Target, a DUF1654 domain-containing protein from Pseudomonas: MEAHSLDRQSAKTYAALTRRIHAAVHSRLAQAEHQVIIRREPHESQSDWDRLIEEIRDAEVVTITPRPDGSAHLAWYVENEL

Starting nanobody binder, numbered sequentially: QVQLQESGGGLVQAGGSLRLSCAASGRTFRLYAMGWFRQAPGKEREFVAAVSWDGSSTYYADSVKGRFTISRDNAKNTVFLQMNSLKPEDTAVYYCAGLSLVRTDVYSDRYNYWGKGTQVTVSS

A model of the two together, with the target as the first chain:
Amino acid sequence: MEAHSLDRQSAKTYAALTRRIHAAVHSRLAQAEHQVIIRREPHESQSDWDRLIEEIRDAEVVTITPRPDGSAHLAWYVENEL
Amino acid sequence: QVQLQESGGGLVQAGGSLRLSCAASGRTFRLYAMGWFRQAPGKEREFVAAVSWDGSSTYYADSVKGRFTISRDNAKNTVFLQMNSLKPEDTAVYYCAGLSLVRTDVYSDRYNYWGKGTQVTVSS
């Protein structure tokens, strides 16, 4: 429990994780399909991952579906008016 | 859920300055790009400025470049719009808005969350 505390080091690792996930969702393919599968990398902490997933789940426009292999499928709706 | 509340509007003479603030509630603020829009009576709502989730990128409408500065303080869950060299044409209701982390269309008015707006009136 205490091993998952959010201190200054956790803030840096959380920011790095968040930047990686932003890049994944902003990729050309993810934006074209309005979906992406994300996975925690071995060097990333489970506590940072769980925090980020919970924050994304609170977003009204994103649906998260856990997958059997531990990854998560993110899907979102964007009104097509272009 | 994100709730947004603007403040700092008011009446100011042309050439003056105002600083708008947008307080965000909810734990997901740090994931969003944030923007400011404005709407004058009888006109369509128009883009003013936006800032990326980490503050590394800023975007401005041509009509405000060099006069307005957007910034964010993620520790305080707050976005700011510093408005200098104000003109009567800047008179409008200013809205703070949040764009979900999955969106990239910072210039469009299709933001996901909106504040209630704050009036800015610039007298000549």
């Amino acid at each position: 429990m205490e091993a998952h505390s959010l201190d200054r080091q956790s803030a840096k690792t959380y920011a790095a994780l968040t930047r990686r996930i932003h890049a994944a969702v902003h990729s050309r393919l993810a934006q074209a399909e309005h979906q992406v599968i994300i996975r925690r990398e071995p060097h990333e902490s489970q506590s940072d991952w769980d925090r980020l997933i919970e924050e994304i789940r609170d977003a009204e426009v994103v649906t998260i579906t856990p997958r059997p292999d531990g990854s998560a499928h993110l899907a979102w709706y964007v009104e097509n008016e272009l | 859920q994100v709730q947004l509340q603007e403040s700092g509007g008011g009446l100011v003479q042309a050439g003056g300055s105002l600083r708008l603030s947008c307080a965000a509630s909810g734990r997901t603020f740090r994931l969003y790009a944030m923007g400011w829009f404005r709407q004058a009576p009888g006109k369509e709502r128009e883009f003013v400025a936006a800032v990326s989730w980490d503050g590394s990128s800023t975007y401005y409408a041509d009509s405000v470049k060099g006069r307005f500065t957007i910034s964010r303080d993620n520790a305080k869950n707050t976005v700011f719009l510093q408005m200098n060299s104000l003109k009567p044409e800047d008179t409008a209701v200013y809205y703070c808005a949040g764009l979900s982390l999955v969106r990239t269309d910072v210039y469009s008015d299709r933001y996901n969350y909106w504040g209630k707006g704050t009036q800015v009136t610039v007298s000549s």

The site combines a helical surface, including target His22, Val25 and Ile56, with loops carrying Val62, Trp76 and several acidic residues. All three binder CDR loops reach it. Every structure and outcome here is computed, not measured.

Each candidate mutates the incumbent, the best design so far. Mutated residues belong to the binder, and their contact partners to the target.

## Candidate 1

Q: Arg27 forms salt bridges with target Glu54 and Asp58, Val102 meets Val25, Val62 and Trp76, and Asn112 touches Val61. What's the verdict on R27N, V102F and N112W?

A: Favourable: predicted binding improves, making this the incumbent. Asn27 loses the salt bridges and Trp112 keeps Val61, while Phe102 adds Ile56, Glu60 and Leu74. Filling that largely hydrophobic patch may help, though no mutation is isolated.

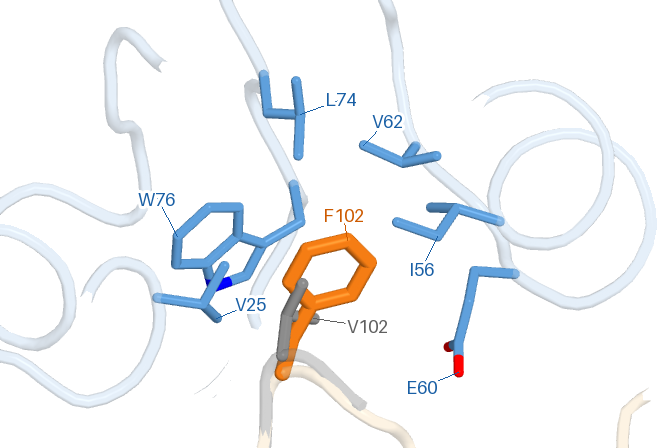
V102F (old side chain gray, new orange) beside target Val25, Ile56, Leu74 and Trp76 (blue). The close-ups each come from a single predicted structure, whose polar contacts are dashed; some don't hold up in repeat predictions, and the text doesn't count them.

## Candidate 2

Q: Asn27 grazes target Glu55, Ser100 hydrogen-bonds to Glu60, and Leu101 rests against His22 and Ile56. Verdict on N27R, S100T and L101F?

A: Predicted to be detrimental. Arg27 regains its salt bridges and Phe101 adds Ile21 and Val25, but positions 100 and 101 both lose hydrogen bonds to Glu60. Those losses may outweigh the gains.

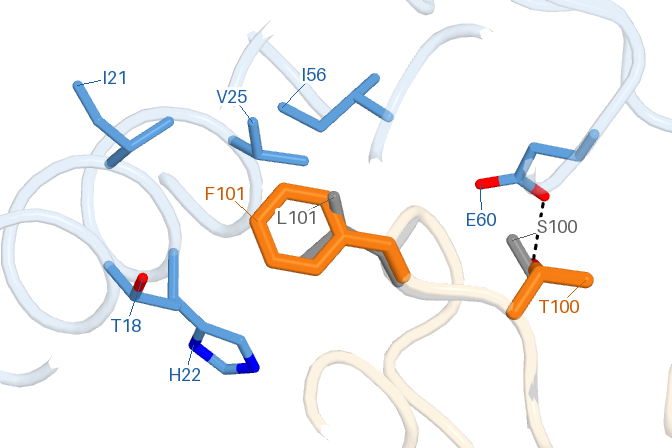
L101F and S100T near target Ile21, His22 and Glu60.

## Candidate 3

Q: Leu31 contacts target His22 and Glu55, Ser100 bonds to Glu60, Phe102 fills the hydrophobic patch, and Trp112 touches Val61. Is binding preserved, improved or reduced following L31I, S100Y, F102V and W112H?

A: Sharply reduced, the prediction says. No reliable binding arrangement emerges, so contacts cannot identify the cause.

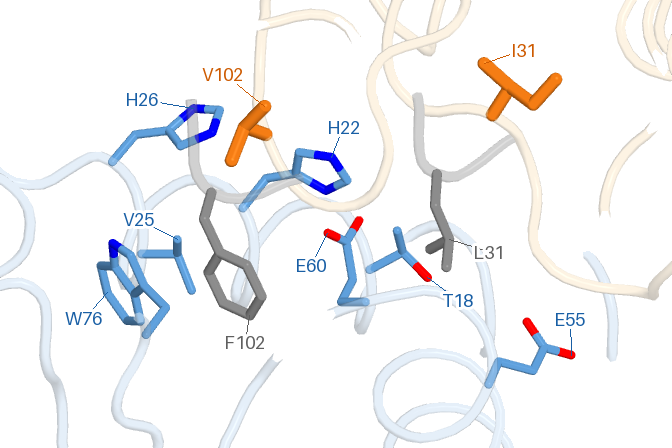
F102V and L31I overlaid on the incumbent's pose, near target His22, Glu55 and Trp76.

## Candidate 4

Q: Trp53 lies against target Thr18, Arg19 and His22, and Ser100 bonds to Glu60. Are W53H and S100H affinity-enhancing, affinity-reducing or affinity-neutral?

A: Strongly affinity-reducing in the model, with no convincing placement. Changing two separate contacts together may be more than this incumbent tolerates.

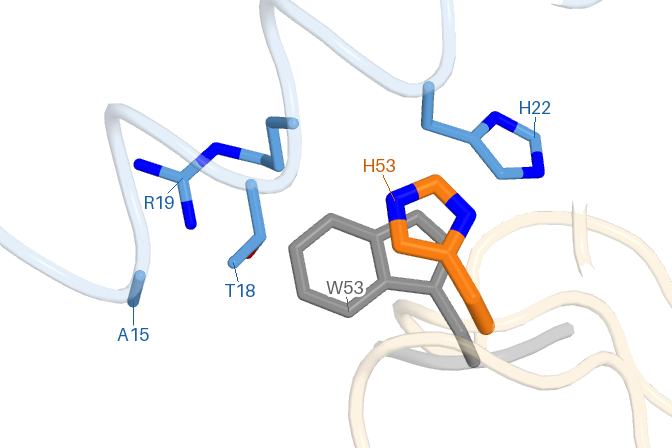
W53H beside target Thr18, Arg19 and His22.

## Candidate 5

Q: Asn27 only brushes target Glu55, while Phe102 reaches from Val25 to Leu74. Should N27R with F102V be considered a gain-of-binding variant?

A: No, it is predicted to lose binding. Arg27 pairs with Asp58, but Val102 gives up Ile56, Glu60, Val62 and Leu74. In this setting, the salt bridge apparently cannot repay the lost packing.

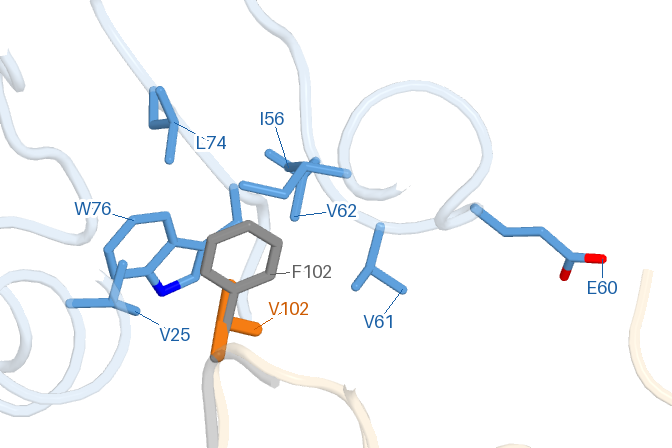
F102V among target Val25, Ile56, Val62 and Leu74.

## Candidate 6

Q: Leu31 leans on target Glu55, and Phe102 sits against Val62 and Trp76. Do L31A and F102W improve or worsen binding?

A: They worsen predicted binding greatly, leaving the complex uncertain. Alanine may leave a gap, or tryptophan may overfill the patch.

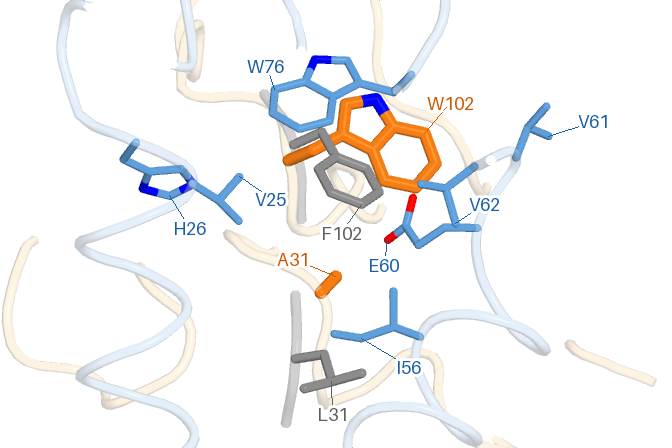
F102W and L31A overlaid on the incumbent's pose, near target Val25, Ile56 and Trp76.

## Candidate 7

Q: Ser100 bonds to target Glu60, Leu101 and Phe102 share Ile56, and Tyr113 bonds to Ala59's backbone. What's the verdict on S100P, L101N, F102L and Y113G?

A: Unfavourable, with much weaker predicted binding and no trustworthy pose. Proline and glycine remove hydrogen-bonding side chains, and asparagine makes a hydrophobic contact polar, so several causes are plausible.

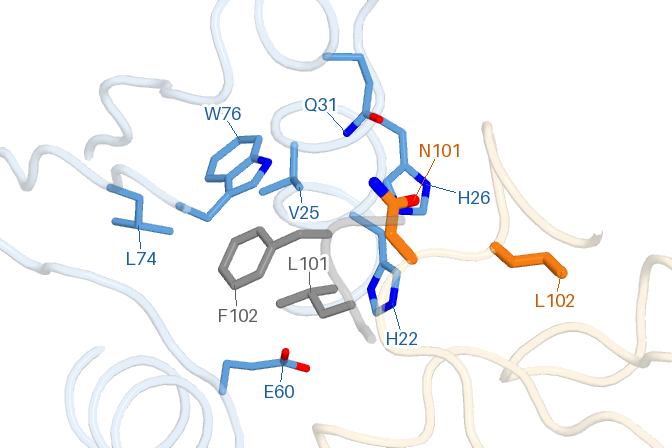
F102L and L101N overlaid on the incumbent's pose, near target His22, Val25 and Trp76.

## Candidate 8

Q: Asn27 skims target Glu55, and Thr28 touches Glu55 and Ala59. Verdict on N27Y and T28D?

A: Highly detrimental by prediction, without a dependable complex. Asp28 would put negative charge beside Glu55, although bulky Tyr27 could also be responsible.

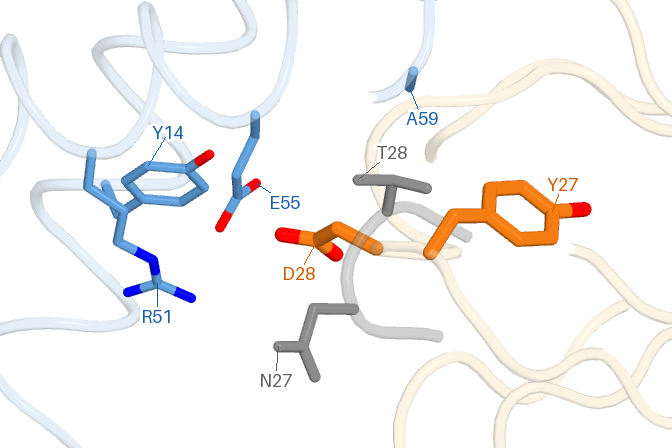
T28D and N27Y overlaid on the incumbent's pose, near target Glu55 and Ala59.

## Candidate 9

Q: Leu101 contacts target His22 and Ile56, Phe102 occupies the hydrophobic patch, and Trp112 meets Val61. Is binding preserved, improved or reduced following L101Y, F102R and W112I?

A: Expected binding is greatly reduced, and the binder's position is unresolved. Burying charged Arg102 among hydrophobic residues is one likely cost.

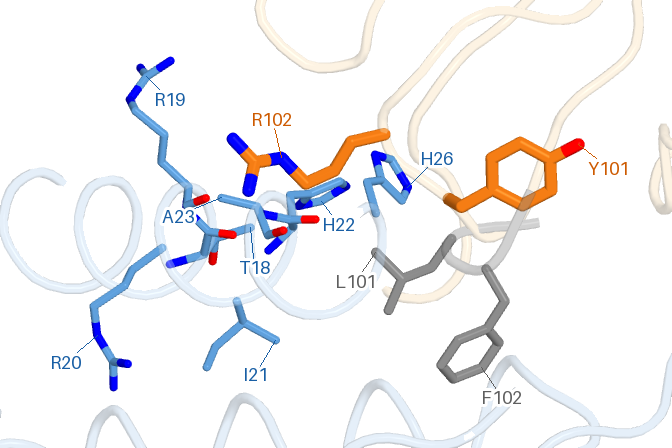
F102R and L101Y overlaid on the incumbent's pose, near target Ile21, His22 and His26.

## Candidate 10

Q: Thr28 and Leu31 touch target Glu55, Leu31 makes a backbone hydrogen bond to His22, and Phe102 meets Trp76. How would you categorise T28Q, L31P and F102Y?

A: Strongly affinity-reducing, as computed, with no credible pose. Proline could distort CDR1, and tyrosine's hydroxyl may suit the hydrophobic patch poorly.

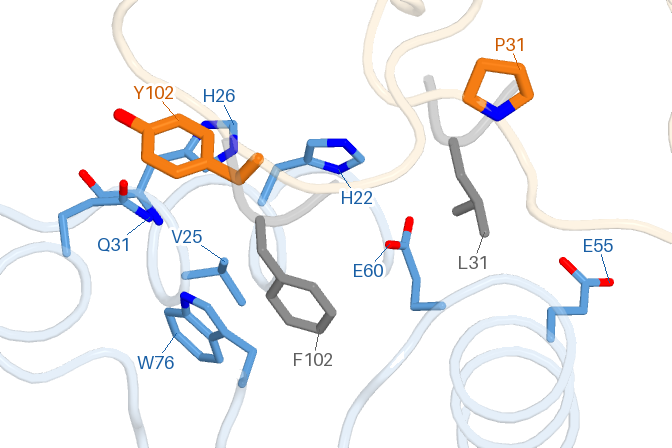
F102Y and L31P overlaid on the incumbent's pose, near target His22, Glu55 and Trp76.

## Candidate 11

Q: Arg30 pairs with target Glu55 but sits near positively charged Arg51, and Thr104 touches His26. Should R30E with T104I count as gaining binding?

A: No, predicted binding falls steeply and the placement becomes unreliable. Glu30 might trade repulsion from Arg51 for repulsion from Glu55, though Ile104 may contribute.

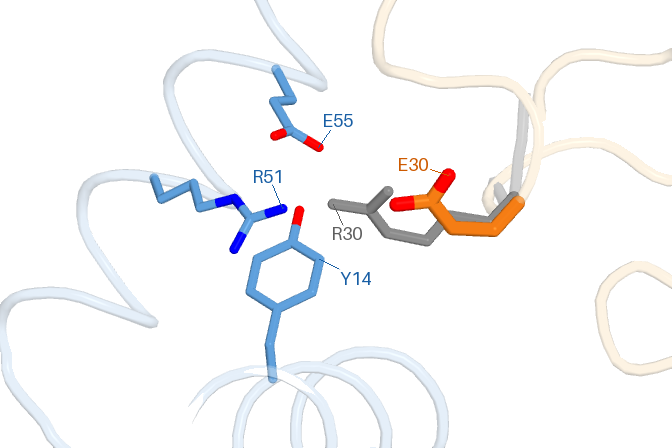
R30E overlaid on the incumbent's pose, near target Tyr14, Arg51 and Glu55.

## Candidate 12

Q: Thr28 rests on target Glu55 and Ala59, and Ser100 bonds to Glu60. Do T28F and S100L improve or worsen binding?

A: They worsen it considerably in the model. The binder docks differently, with Phe28 against Gln31, His34, Trp76 and Val78, and Leu100 against His22. These larger nonpolar side chains may not fit the earlier arrangement.

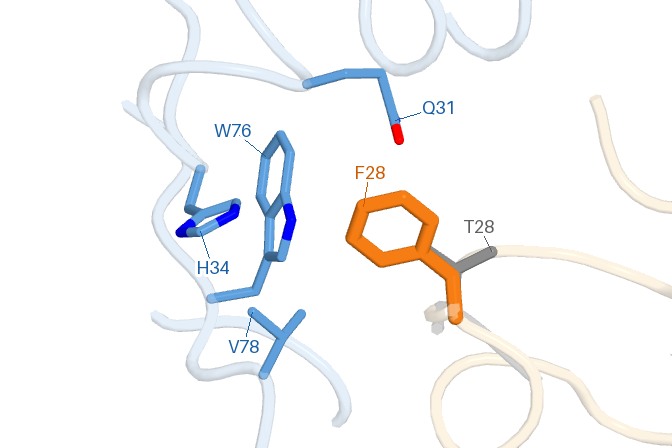
T28F near target Gln31, His34, Trp76 and Val78, with the old binder overlaid on the new pose.

## Candidate 13

Q: Trp53 covers target Thr18, Arg19 and His22, and Trp112 touches Val61. What's the verdict on W53H and W112H?

A: Favourable: modelled binding improves, and this becomes the incumbent. His53 keeps only His22, His112 has no lasting partner, and Phe102 loses Ile56. The contacts do not explain the gain, but neither tryptophan appears essential.

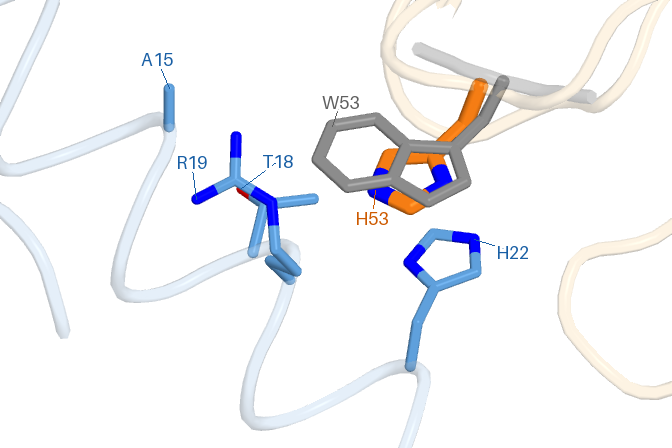
W53H next to target Thr18, Arg19 and His22.

## Candidate 14

Q: Ser100 bonds to target Glu60, Phe102 meets Val25, Val62 and Trp76, and Arg110 now pairs with Glu81. Verdict on S100H, F102L and R110K?

A: Predicted to be very detrimental, with no settled pose. Leucine stays hydrophobic and lysine stays positive, so shape may matter, but the cause is unclear.

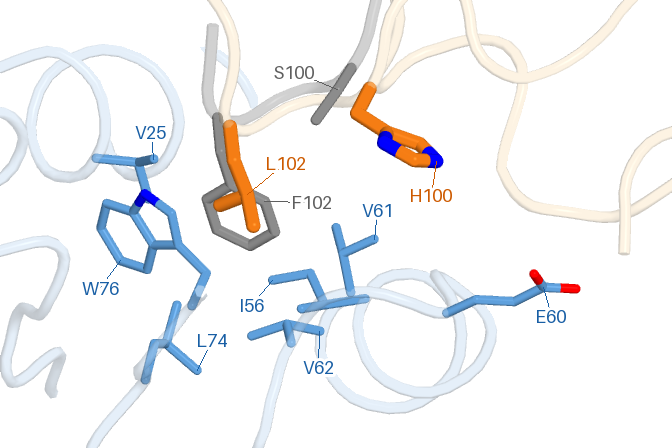
F102L and S100H near target Ile56, Glu60, Val62 and Trp76.

## Candidate 15

Q: Asn27 grazes target Glu55, Arg30 lies by Tyr14 and Arg51, Ser100 bonds to Glu60, and Phe102 sits in the patch. Is binding preserved, improved or reduced following N27R, R30S, S100H and F102V?

A: Improved, by prediction, giving a new incumbent with a shifted pose. Arg27 hydrogen-bonds to the backbones of Glu55 and Arg57, and Ser30 bonds to Glu55 without bringing positive charge near Arg51. His100 bonds to Ile56's backbone and packs against Ile56, Val61 and Val62, while Val102 keeps Val62 and Trp76.

S100H appeared twice beside larger residues at 102, and both candidates fared badly. Valine may make room for histidine, which in turn replaces some of phenylalanine's packing, though no candidate isolates this pairing.

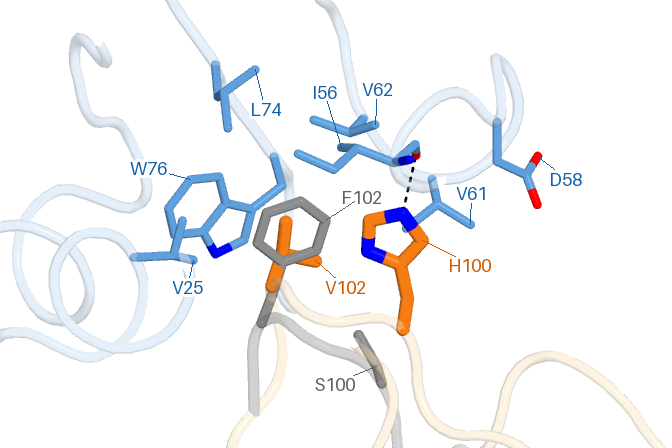
F102V and S100H among target Ile56, Val61, Val62 and Trp76.

## Candidate 16

Q: Leu31 nestles among target Thr18, Leu52, Glu55 and Ile56, His53 bonds to His22, Asp105 has no regular partner, and His112 touches Val61. How would you categorise L31Y, H53Q, D105H and H112L?

A: Strongly affinity-reducing in the prediction, with no reliable complex. Tyrosine may crowd leucine's niche, though the other mutations could share responsibility.

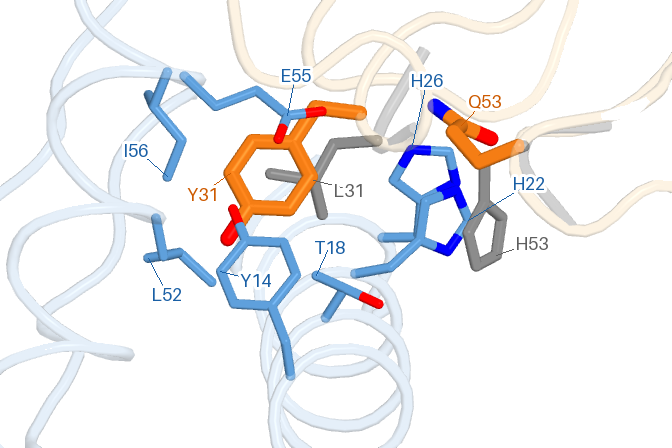
L31Y and H53Q overlaid on the incumbent's pose, near target Thr18, His22, Leu52 and Ile56.

## What the target wants

Candidate 15 is the best overall: QVQLQESGGGLVQAGGSLRLSCAASGRTFSLYAMGWFRQAPGKEREFVAAVSHDGSSTYYADSVKGRFTISRDNAKNTVFLQMNSLKPEDTAVYYCAGLHLVRTDVYSDRYHYWGKGTQVTVSS

It differs from the start by R30S, W53H, S100H and N112H, and its predicted binding is far better, with a confidently modelled interface.

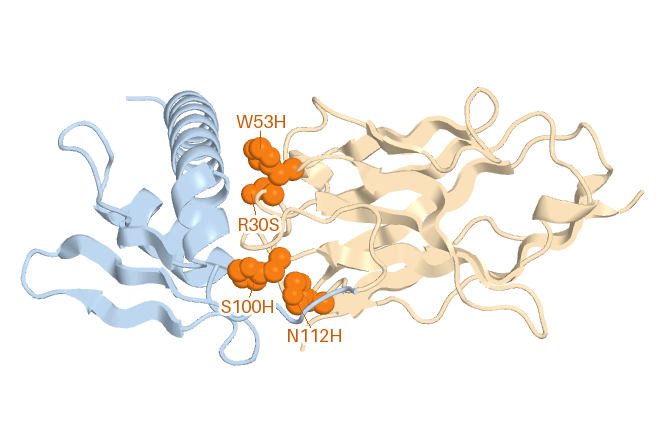
The final complex, target pale blue and binder pale orange, with side chains changed from the start as orange spheres.

The predictions favor a hydrophobic centre: binder Leu31 against target Leu52 and Ile56, and binder Leu101 against target His22, Val25 and Ile56. Every candidate replacing either leucine does worse, though always with other mutations present. The target's Val62 and Trp76 patch suits binder Phe102 with Ser100 or, in the best design, Val102 with His100.

Around that centre, the predictions favor polar partners. Binder Arg27 and Ser30 bond to target Glu55, His53 to target His22, Tyr113 to target Asp58, and Arg110 to target Glu79. Binder His112 suffices beside target Val61.

They argue, tentatively, against acidic residues at binder 28 or 30, proline in the contacting loops, and leucine, tryptophan, tyrosine or arginine at 102. Binder positions 100 and 102 are best chosen together.